# Minibinder variants against a RelE/ParE family toxin

The target was a type II toxin-antitoxin system RelE/ParE family toxin from Bacteroidota.

Target sequence: MSYPIFWSDEAIRNLETILSYLSTKWTEKEASSFKARLAEQLSIISKFPTVFPVSPSVPRLRKAVLTKQTIIFYEFRDQHIYIAYLFESRQNPDKVS

Starting minibinder sequence: MEKEEIVKFLEEMKKEFPEEAKIIDEMIKALKDKKIIEGFYNMYKKGKEQGISGEEILKFFKLLYKSYLEEQLLEEFLFEN

Here is the predicted structure of the unmutated complex.
């Protein structure tokens, strides 16, 4: 059983920014590899939405680490998956902890 | 008990798919970590309930394991303590 995935406007903008960064600062191959990895992670989230832990810092959201630099933050509620935003450290390496 | 059930499944998959032995052995070693045990067990039970084949469950285990490896590098980055 797979659950439907909905993307927030912020998550869509995050994805577009990440893809633009990868294709511009690296290569189109890097952007394509990222898209392939994203599809794999979304397949996990769609079939097993509770397998990734709730984020301690944002308790309504679960976090699914996609790469060493990218995290998907999503909510599973009422049999629907809502991608809230993507975090990408390469665009802001000073990021906090 | 949860760990033992996952190890039994992975050993069965190693017998059926010997070409996967290296990654399966890595996953078995990772079952020292309670978070990994919980994630794999959740996925295993849900996959069995859905009637997903062992080969397909193994495929998802490998993807989840890859995600856990990436998470180790980011946990201190994202923890707020």
């Amino acid at each position: 059983m797979s659950y439907p995935i909905f993307w927030s406007d912020e998550a869509i903008r995050n994805l577009e920014t990440i893809l633009s960064y990868l294709s511009t600062k690296w290569t189109e191959k890097e952007a394509s590899s990222f898209k392939a990895r994203l599809a794999e992670q979304l397949s996990i989230i769609s079939k097993f939405p509770t397998v990734f832990p709730v984020s301690p810092s944002v308790p309504r959201l679960r976090k699914a680490v996609l790469t060493k630099q990218t995290i998907i933050f999503y909510e599973f509620r009422d049999q629907h998956i809502y991608i809230a935003y993507l975090f990408e450290s390469r665009q802001n390496p000073d990021k906090v902890s | 008990m949860e760990k033992e059930e996952i190890v039994k499944f992975l050993e069965e998959m190693k017998k059926e798919f010997p070409e996967e032995a290296k990654i399966i052995d890595e996953m078995i070693k990772a079952l020292k970590d309670k978070k990994i045990i919980e994630g794999f067990y959740n996925m295993y039970k849900k996959g069995k309930e859905q009637g997903i084949s062992g080969e397909e469950i193994l495929k998802f285990f490998k993807l989840l394991y890859k995600s856990y490896l990436e998470e180790q590098l980011l946990e201190e980055f994202l923890f707020e303590n």

All structures and binding effects described here were computed, and would need experiments to confirm them.

## The binder's fourth helix and its C-terminal end

With L78K in the starting design, predicted affinity was compromised. Binder Leu78, late in the fourth helix, had made no steady contact with the target. The lysine sat near target Lys63, where the like charges may have repelled, and binder Phe77 lost its packing on target Lys95. The starting design remained the parent sequence, the best so far and the basis for the next variant.

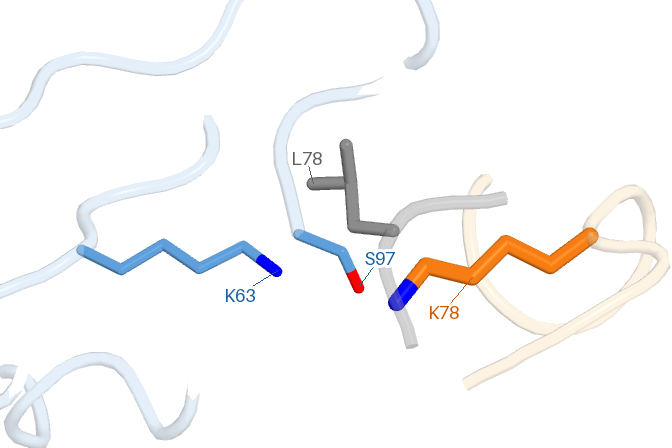
L78K near target Lys63 and Ser97, with the old binder laid onto the new pose, the old side chain in gray, the new one in orange and target residues in blue. Each close-up shows one of several predicted models, with close polar atoms joined by dashes; a bond that most other predictions lack is treated as absent in the text.

Once L64S and L74F were in the sequence, expected affinity was far lower. Both sites lay in the fourth helix, where Leu64 had packed on target Val51 and Phe52, and Leu74 on target Lys68 and Ile71. The variant had no reliable pose. Serine may have left the hydrophobic patch uncovered, or phenylalanine may have fitted poorly, but the two effects could not be separated.

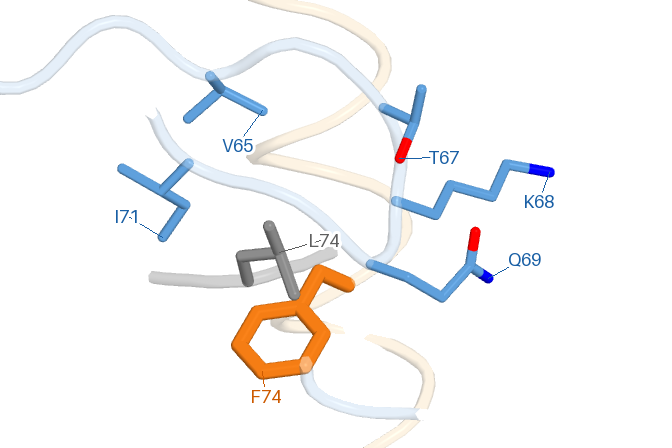
L74F beside target Val65, Thr67, Lys68, Gln69 and Ile71, with the variant laid onto the earlier design's pose.

## The third and fourth helices together

The computed ranking of G39M with K66Y placed the pair below the parent sequence. Gly39, in the binder's third helix, had only grazed target Val51. Lys66, in the fourth, had packed against target Arg37 despite their shared positive charge. Both replacements added bulk, but the variant's placement was too uncertain to show whether either had caused crowding.

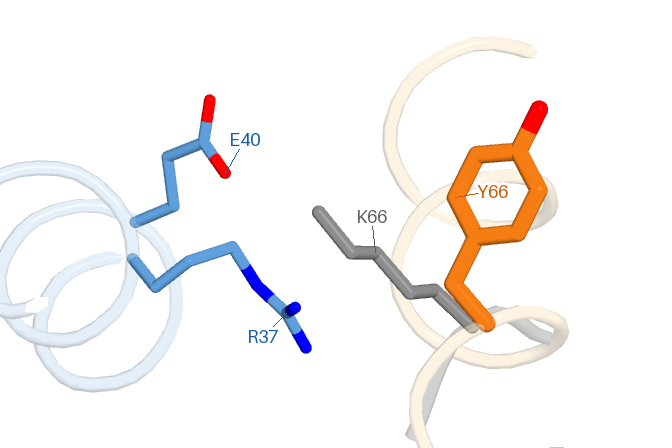
K66Y with target Arg37 and Glu40.

When G47S and Y68M were modeled, the complex was destabilized. Binder Gly47, in the third helix, had lightly brushed target Phe48, while binder Tyr68 had no lasting target contact. No dependable pose emerged, and those sparse original contacts did not explain the decline.

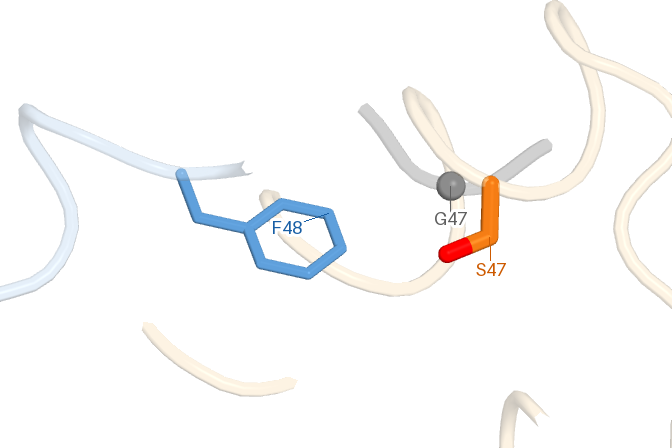
G47S beside target Phe48.

For M43A with L63K, predicted affinity was severely compromised. Binder Met43 had rested on target Phe48 and Val51 from the third helix, and Leu63 on target Glu40 and Ile44 from the fourth. The variant could not be placed with confidence. Shortening one hydrophobic side chain and putting a charge on another plausibly weakened the nonpolar center of the interface, though neither change was tested alone.

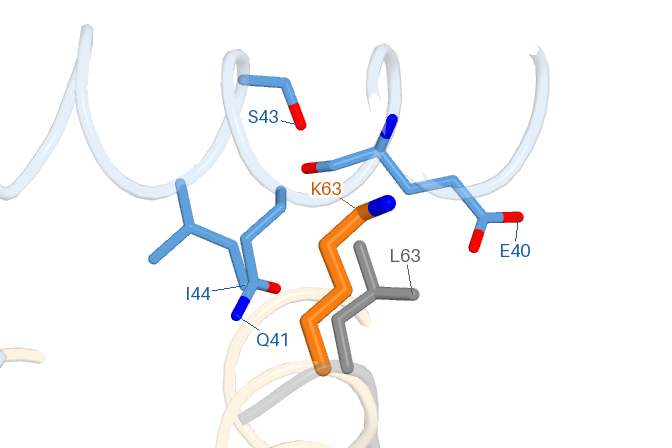
L63K among target Glu40, Gln41, Ser43 and Ile44, with the variant laid onto the earlier design's pose.

## Along the target helix from Arg37 to Ile44

With K66R and F77D in place, expected affinity was higher. Binder Arg66 still packed on target Arg37, with the same closeness of like charges, but it also formed a salt bridge to target Glu40. Asp77 gave up the phenylalanine's packing on target Lys95 and made glancing contact with target Lys68. Better charge matching at either site could have accounted for the gain. Both changes were carried into the new parent sequence.

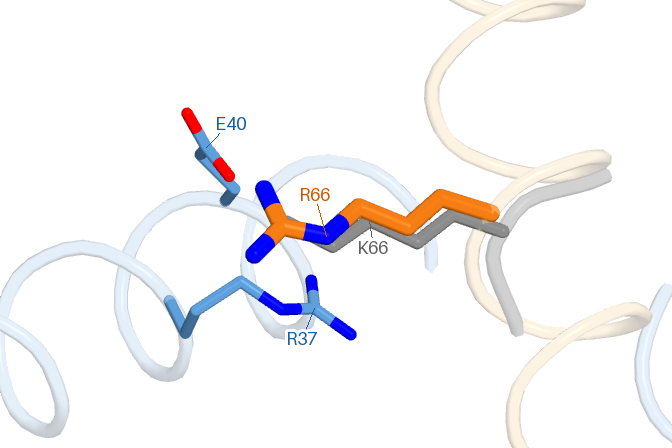
K66R with target Arg37 and Glu40.

L63N with L64A ranked far below the parent sequence in the predictions. These neighboring binder leucines had covered target Glu40, Ile44, Val51 and Phe52 between them, and the variant had no trustworthy pose. A polar asparagine and a small alanine probably offered too little nonpolar surface for that stretch of the target.

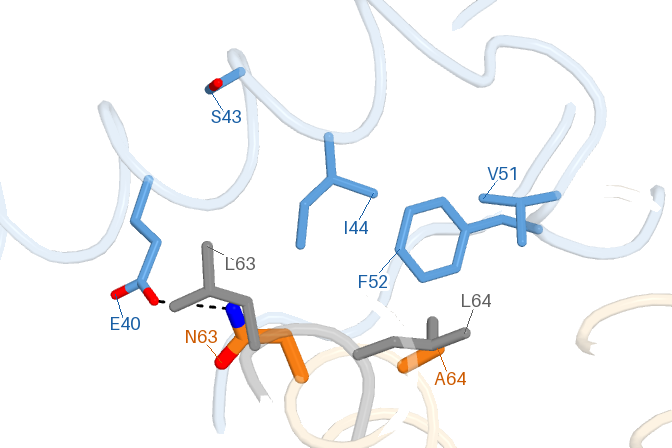
L63N and L64A with target Glu40, Ser43, Ile44, Val51 and Phe52.

When L63I was modeled alone, the stability of the complex was essentially unaffected. Isoleucine packed on target Glu40 and Ile44 as leucine had. Nearby, binder Met43 gained contact with target Ile44, while binder Phe60 lost contact with target Ser43. The site appeared to accept either branching pattern in a hydrophobic side chain of this size, and the parent sequence stayed as it was.

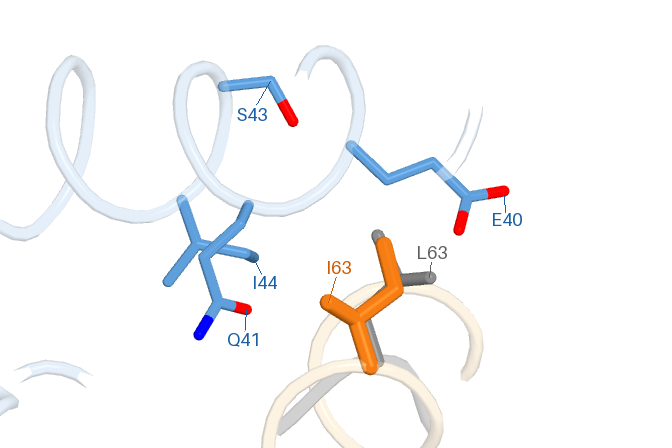
L63I among target Glu40, Gln41, Ser43 and Ile44.

For L63V with R66K, predicted affinity was reduced. Binder Val63 still touched target Glu40 and Ile44, and Met43 and Phe60 shifted contacts as they had with isoleucine. Binder Lys66 kept both the packing on target Arg37 and the salt bridge to Glu40, so that bridge was not unique to arginine. The contacts left the loss unexplained, although valine's smaller volume or lysine's more limited hydrogen bonding might have contributed.

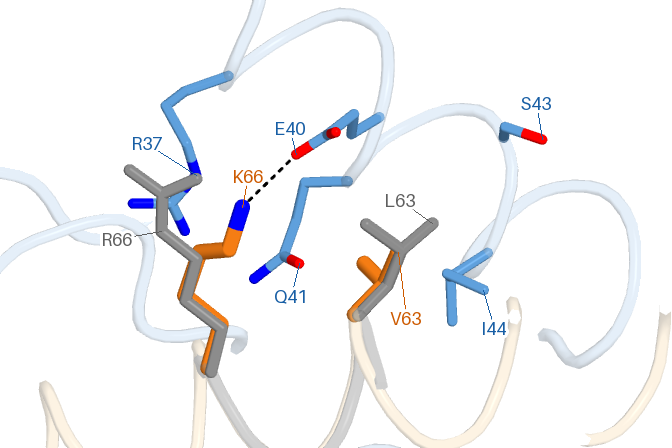
L63V and R66K with target Arg37, Glu40, Gln41, Ser43 and Ile44.

## The target's Lys68 loop and the Phe48 patch

Once L63I and L74M were introduced together, expected affinity rose. Binder Ile63 reproduced the contacts and neighboring shifts seen when it was tried alone. In the parent sequence, Leu74 had packed only on target Lys68, whereas the flexible methionine also reached target Ile71. Since L63I alone had been about neutral, L74M was the likelier source of the gain. Both changes entered the parent sequence, in whose model Asp77 formed a salt bridge to target Lys68.

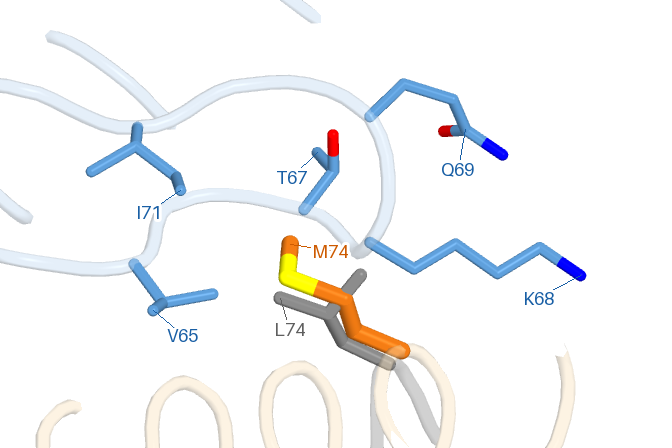
L74M beside target Val65, Thr67, Lys68, Gln69 and Ile71.

The computed ranking of F60K with D77G put the variant far below the parent sequence. Binder Phe60, in the fourth helix, had lain against target Ile44, Lys47 and Phe48, and Asp77 had paired with target Lys68. No convincing pose was found. Lysine would have brought a positive charge to a largely nonpolar patch beside target Lys47, while glycine would have removed the salt bridge and could have loosened the helix.

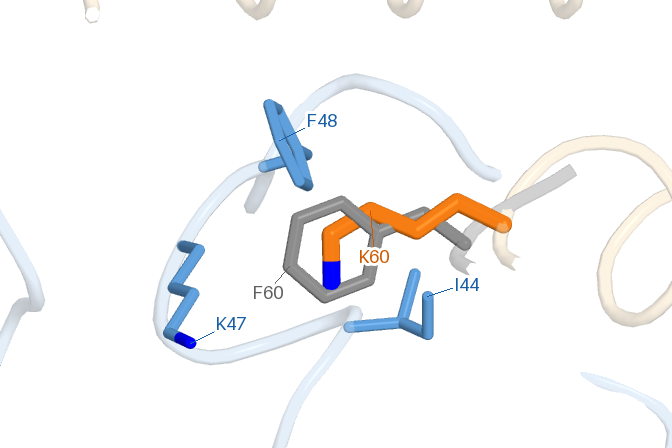
F60K with target Ile44, Lys47 and Phe48.

When K46E and I63L were modeled, the complex was about as stable as before. Binder Glu46, in the third helix, packed on target Phe48 as lysine had, suggesting that this contact depended little on charge. Leu63 kept the contacts with target Glu40 and Ile44. Elsewhere, binder Ile52, Phe60 and Met74 picked up target Lys47, Ser43 and Gln69, respectively, and Met43 lost target Ile44. Neither change was retained.

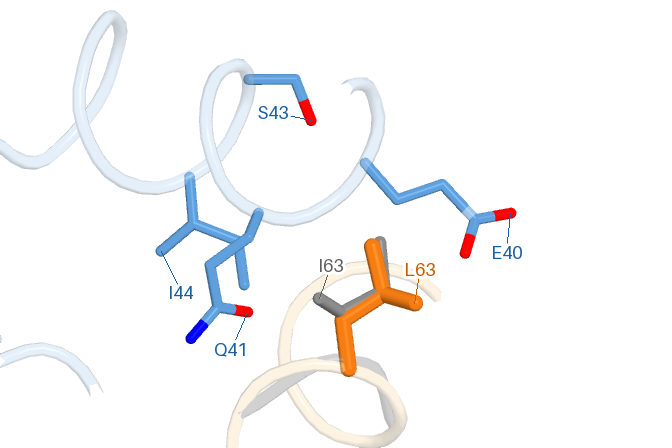
I63L among target Glu40, Gln41, Ser43 and Ile44.

For I63D with E70D, predicted affinity was badly compromised. Binder Asp63 still touched target Ile44 but put a negative charge beside target Glu40. Binder Glu70 had formed a salt bridge to target Arg37, packed on Leu66 and Thr67, and hydrogen-bonded to the Lys68 backbone. The shorter aspartate kept the bridge and touched Thr67 and Lys68, but lost Leu66 and the hydrogen bond.

Binder Leu64 also lost target Val51 and Asp77 lost its salt bridge, although Met74 gained target Gln69. Repulsion at one site and insufficient reach at the other were both plausible causes.

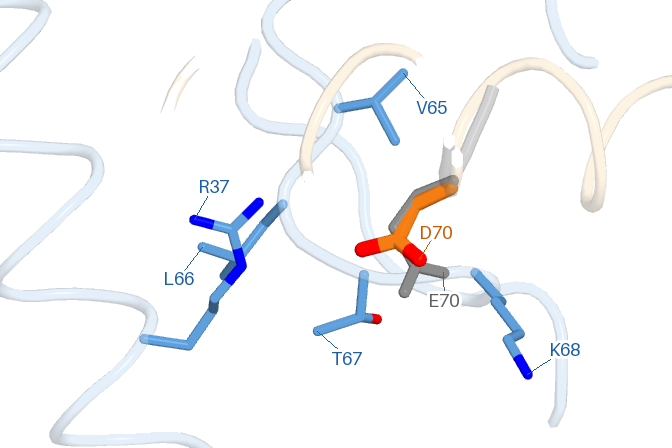
E70D with target Arg37, Val65, Leu66, Thr67 and Lys68.

With F60M and R66K in the sequence, expected affinity was much lower. Binder Met60 retained target Ile44 and Phe48 but no longer packed on Lys47. Lys66 kept its packing on target Arg37 and its bridge to Glu40, without the close approach of like charges, and Met74 gained target Gln69. Losing the broad aromatic ring may have been costly, but R66K had also been part of an earlier unfavorable variant and could have shared responsibility.

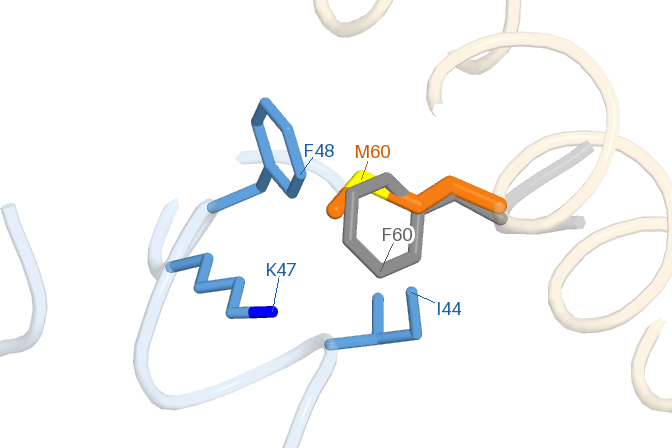
F60M with target Ile44, Lys47 and Phe48.

F60H with R66V ranked far below the parent sequence in the predictions. Like methionine, binder His60 touched target Ile44 and Phe48 but missed Lys47. Val66 scarcely reached target Arg37 and could not form the salt bridge to Glu40. The smaller, more polar ring was probably a poor substitute for phenylalanine, though its cost could not be separated from that of removing arginine.

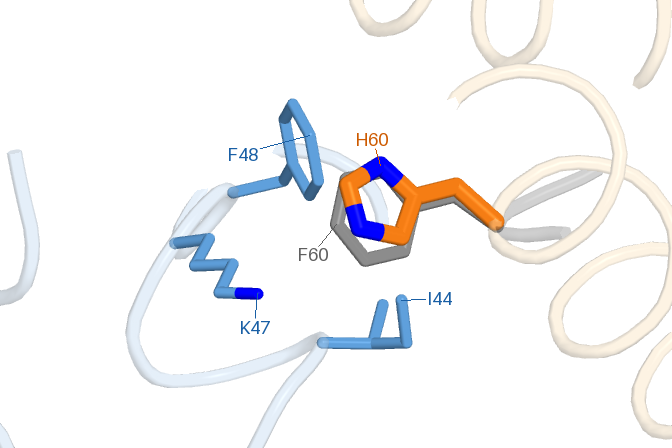
F60H with target Ile44, Lys47 and Phe48.

When N42T and D77E were modeled, the complex showed little change in stability. Binder Asn42, in the third helix, had hydrogen-bonded to target Thr50, whereas threonine made no persistent contact. Glu77 preserved the salt bridge to target Lys68 and added packing against it. Either both effects were small or they offset each other, and the parent sequence was kept.

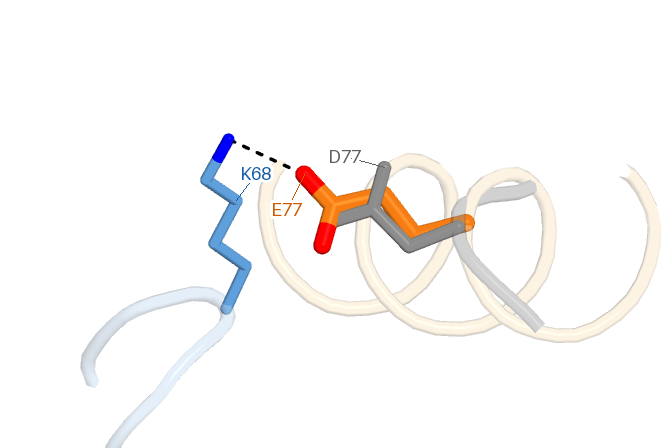
D77E beside target Lys68.

## Around target Val51 and the fourth helix's later turns

For L64R, predicted affinity was improved. Binder Leu64 had packed on target Val51 and Phe52. Arginine kept both, extended the packing to target Ile44 and hydrogen-bonded to the Val51 backbone, while binder Met43 lost its contact with Ile44. The arginine's long aliphatic stem apparently did the leucine's job while its polar tip reached the backbone, a combination unavailable to the serine and alanine tried earlier. This single change was carried into the parent sequence.

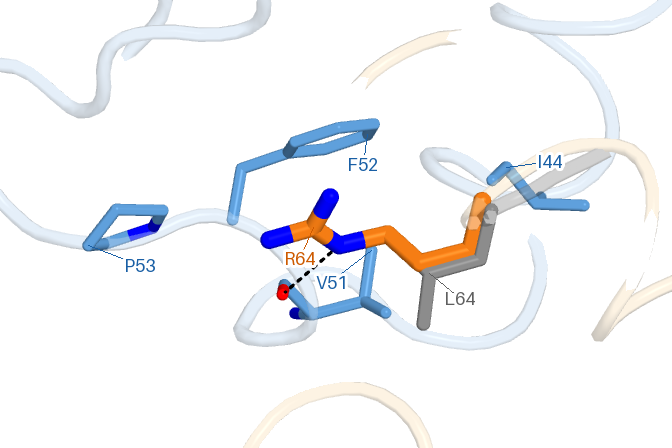
L64R with target Ile44, Val51, Phe52 and Pro53.

Once N42Q and E70A were in the sequence, expected affinity fell sharply. Binder Gln42 preserved the hydrogen bond to target Thr50 and added packing on Val51. Ala70 touched only target Thr67, giving up the Arg37 salt bridge, the Leu66 packing and the hydrogen bond to the Lys68 backbone. These losses pointed to E70A as the likelier cause, in keeping with the earlier variant that shortened Glu70, though neither variant isolated that position.

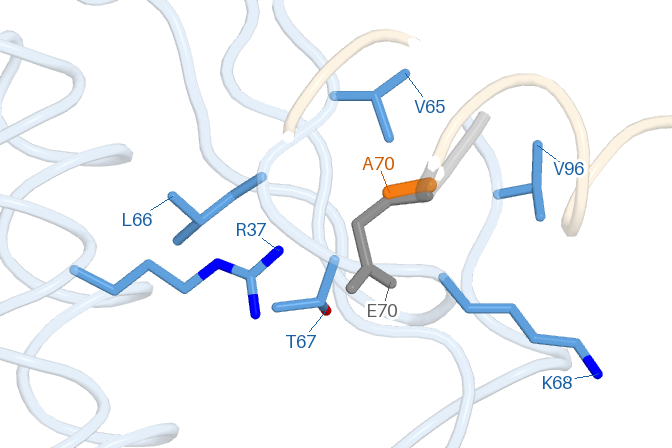
E70A with target Arg37, Val65, Leu66, Thr67, Lys68 and Val96.

The computed ranking of Y68W with L78Y placed the pair about level with the parent sequence. Neither binder position held a steady contact with the target before or after the change. The larger aromatic side chains seemed to be tolerated without adding to the interface, and they were not retained.

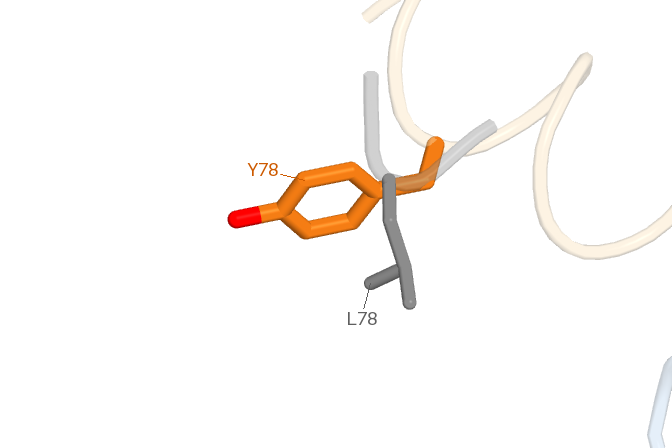
L78Y, with no target residue close enough to be drawn.

## What the predictions favor on this target

The best design overall carried L63I, L64R, K66R, L74M and F77D. It ranked far above the starting design in the predictions, and its interface was modeled with confidence.

Final sequence: MEKEEIVKFLEEMKKEFPEEAKIIDEMIKALKDKKIIEGFYNMYKKGKEQGISGEEILKFFKIRYRSYLEEQLMEEDLFEN

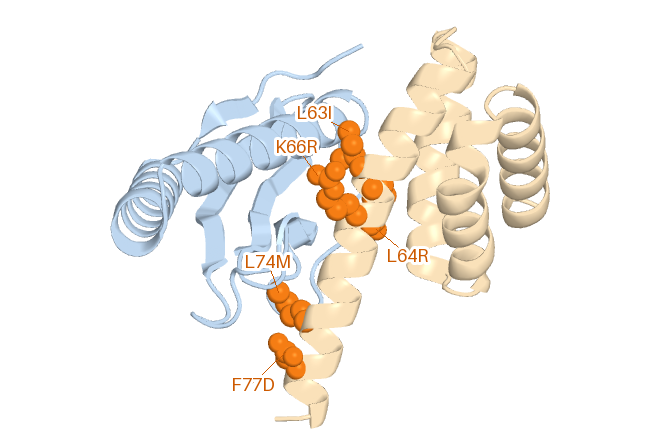
The whole final complex, with the target in pale blue, the binder in pale orange and the side chains that differ from the start as orange spheres.

The predictions favored a binder whose fourth helix covered the nonpolar patch formed by target Ile44, Phe48, Val51 and Phe52, supported by Met43 from the third helix. The preferred side chains were phenylalanine at binder position 60, leucine or isoleucine at 63, and arginine at 64, which combined packing with a backbone hydrogen bond. Of the changes carried forward, only L64R had shown a benefit on its own.

Farther along that helix, the models favored long side chains matched to the target's charges. Binder Arg66 paired with target Glu40, and Glu70 spanned target Arg37 and the Lys68 backbone. Methionine at 74 reached target Ile71, and either aspartate or glutamate at 77 paired with Lys68. Binder Ser67 and Glu71 engaged target Val65, Leu73 packed on Lys68, and Gln50 hydrogen-bonded to the target Met1 backbone, but these positions were never varied.

The predictions argued against replacing Phe60, placing small or polar residues at 63, truncating position 64 or shortening Glu70, although that evidence came from paired changes. They also disfavored like charges at binder 63 near target Glu40 and at binder 78 near target Lys63. Binder positions 42 and 46 appeared more permissive, and extra aromatic bulk at 68 and 78 brought no predicted gain.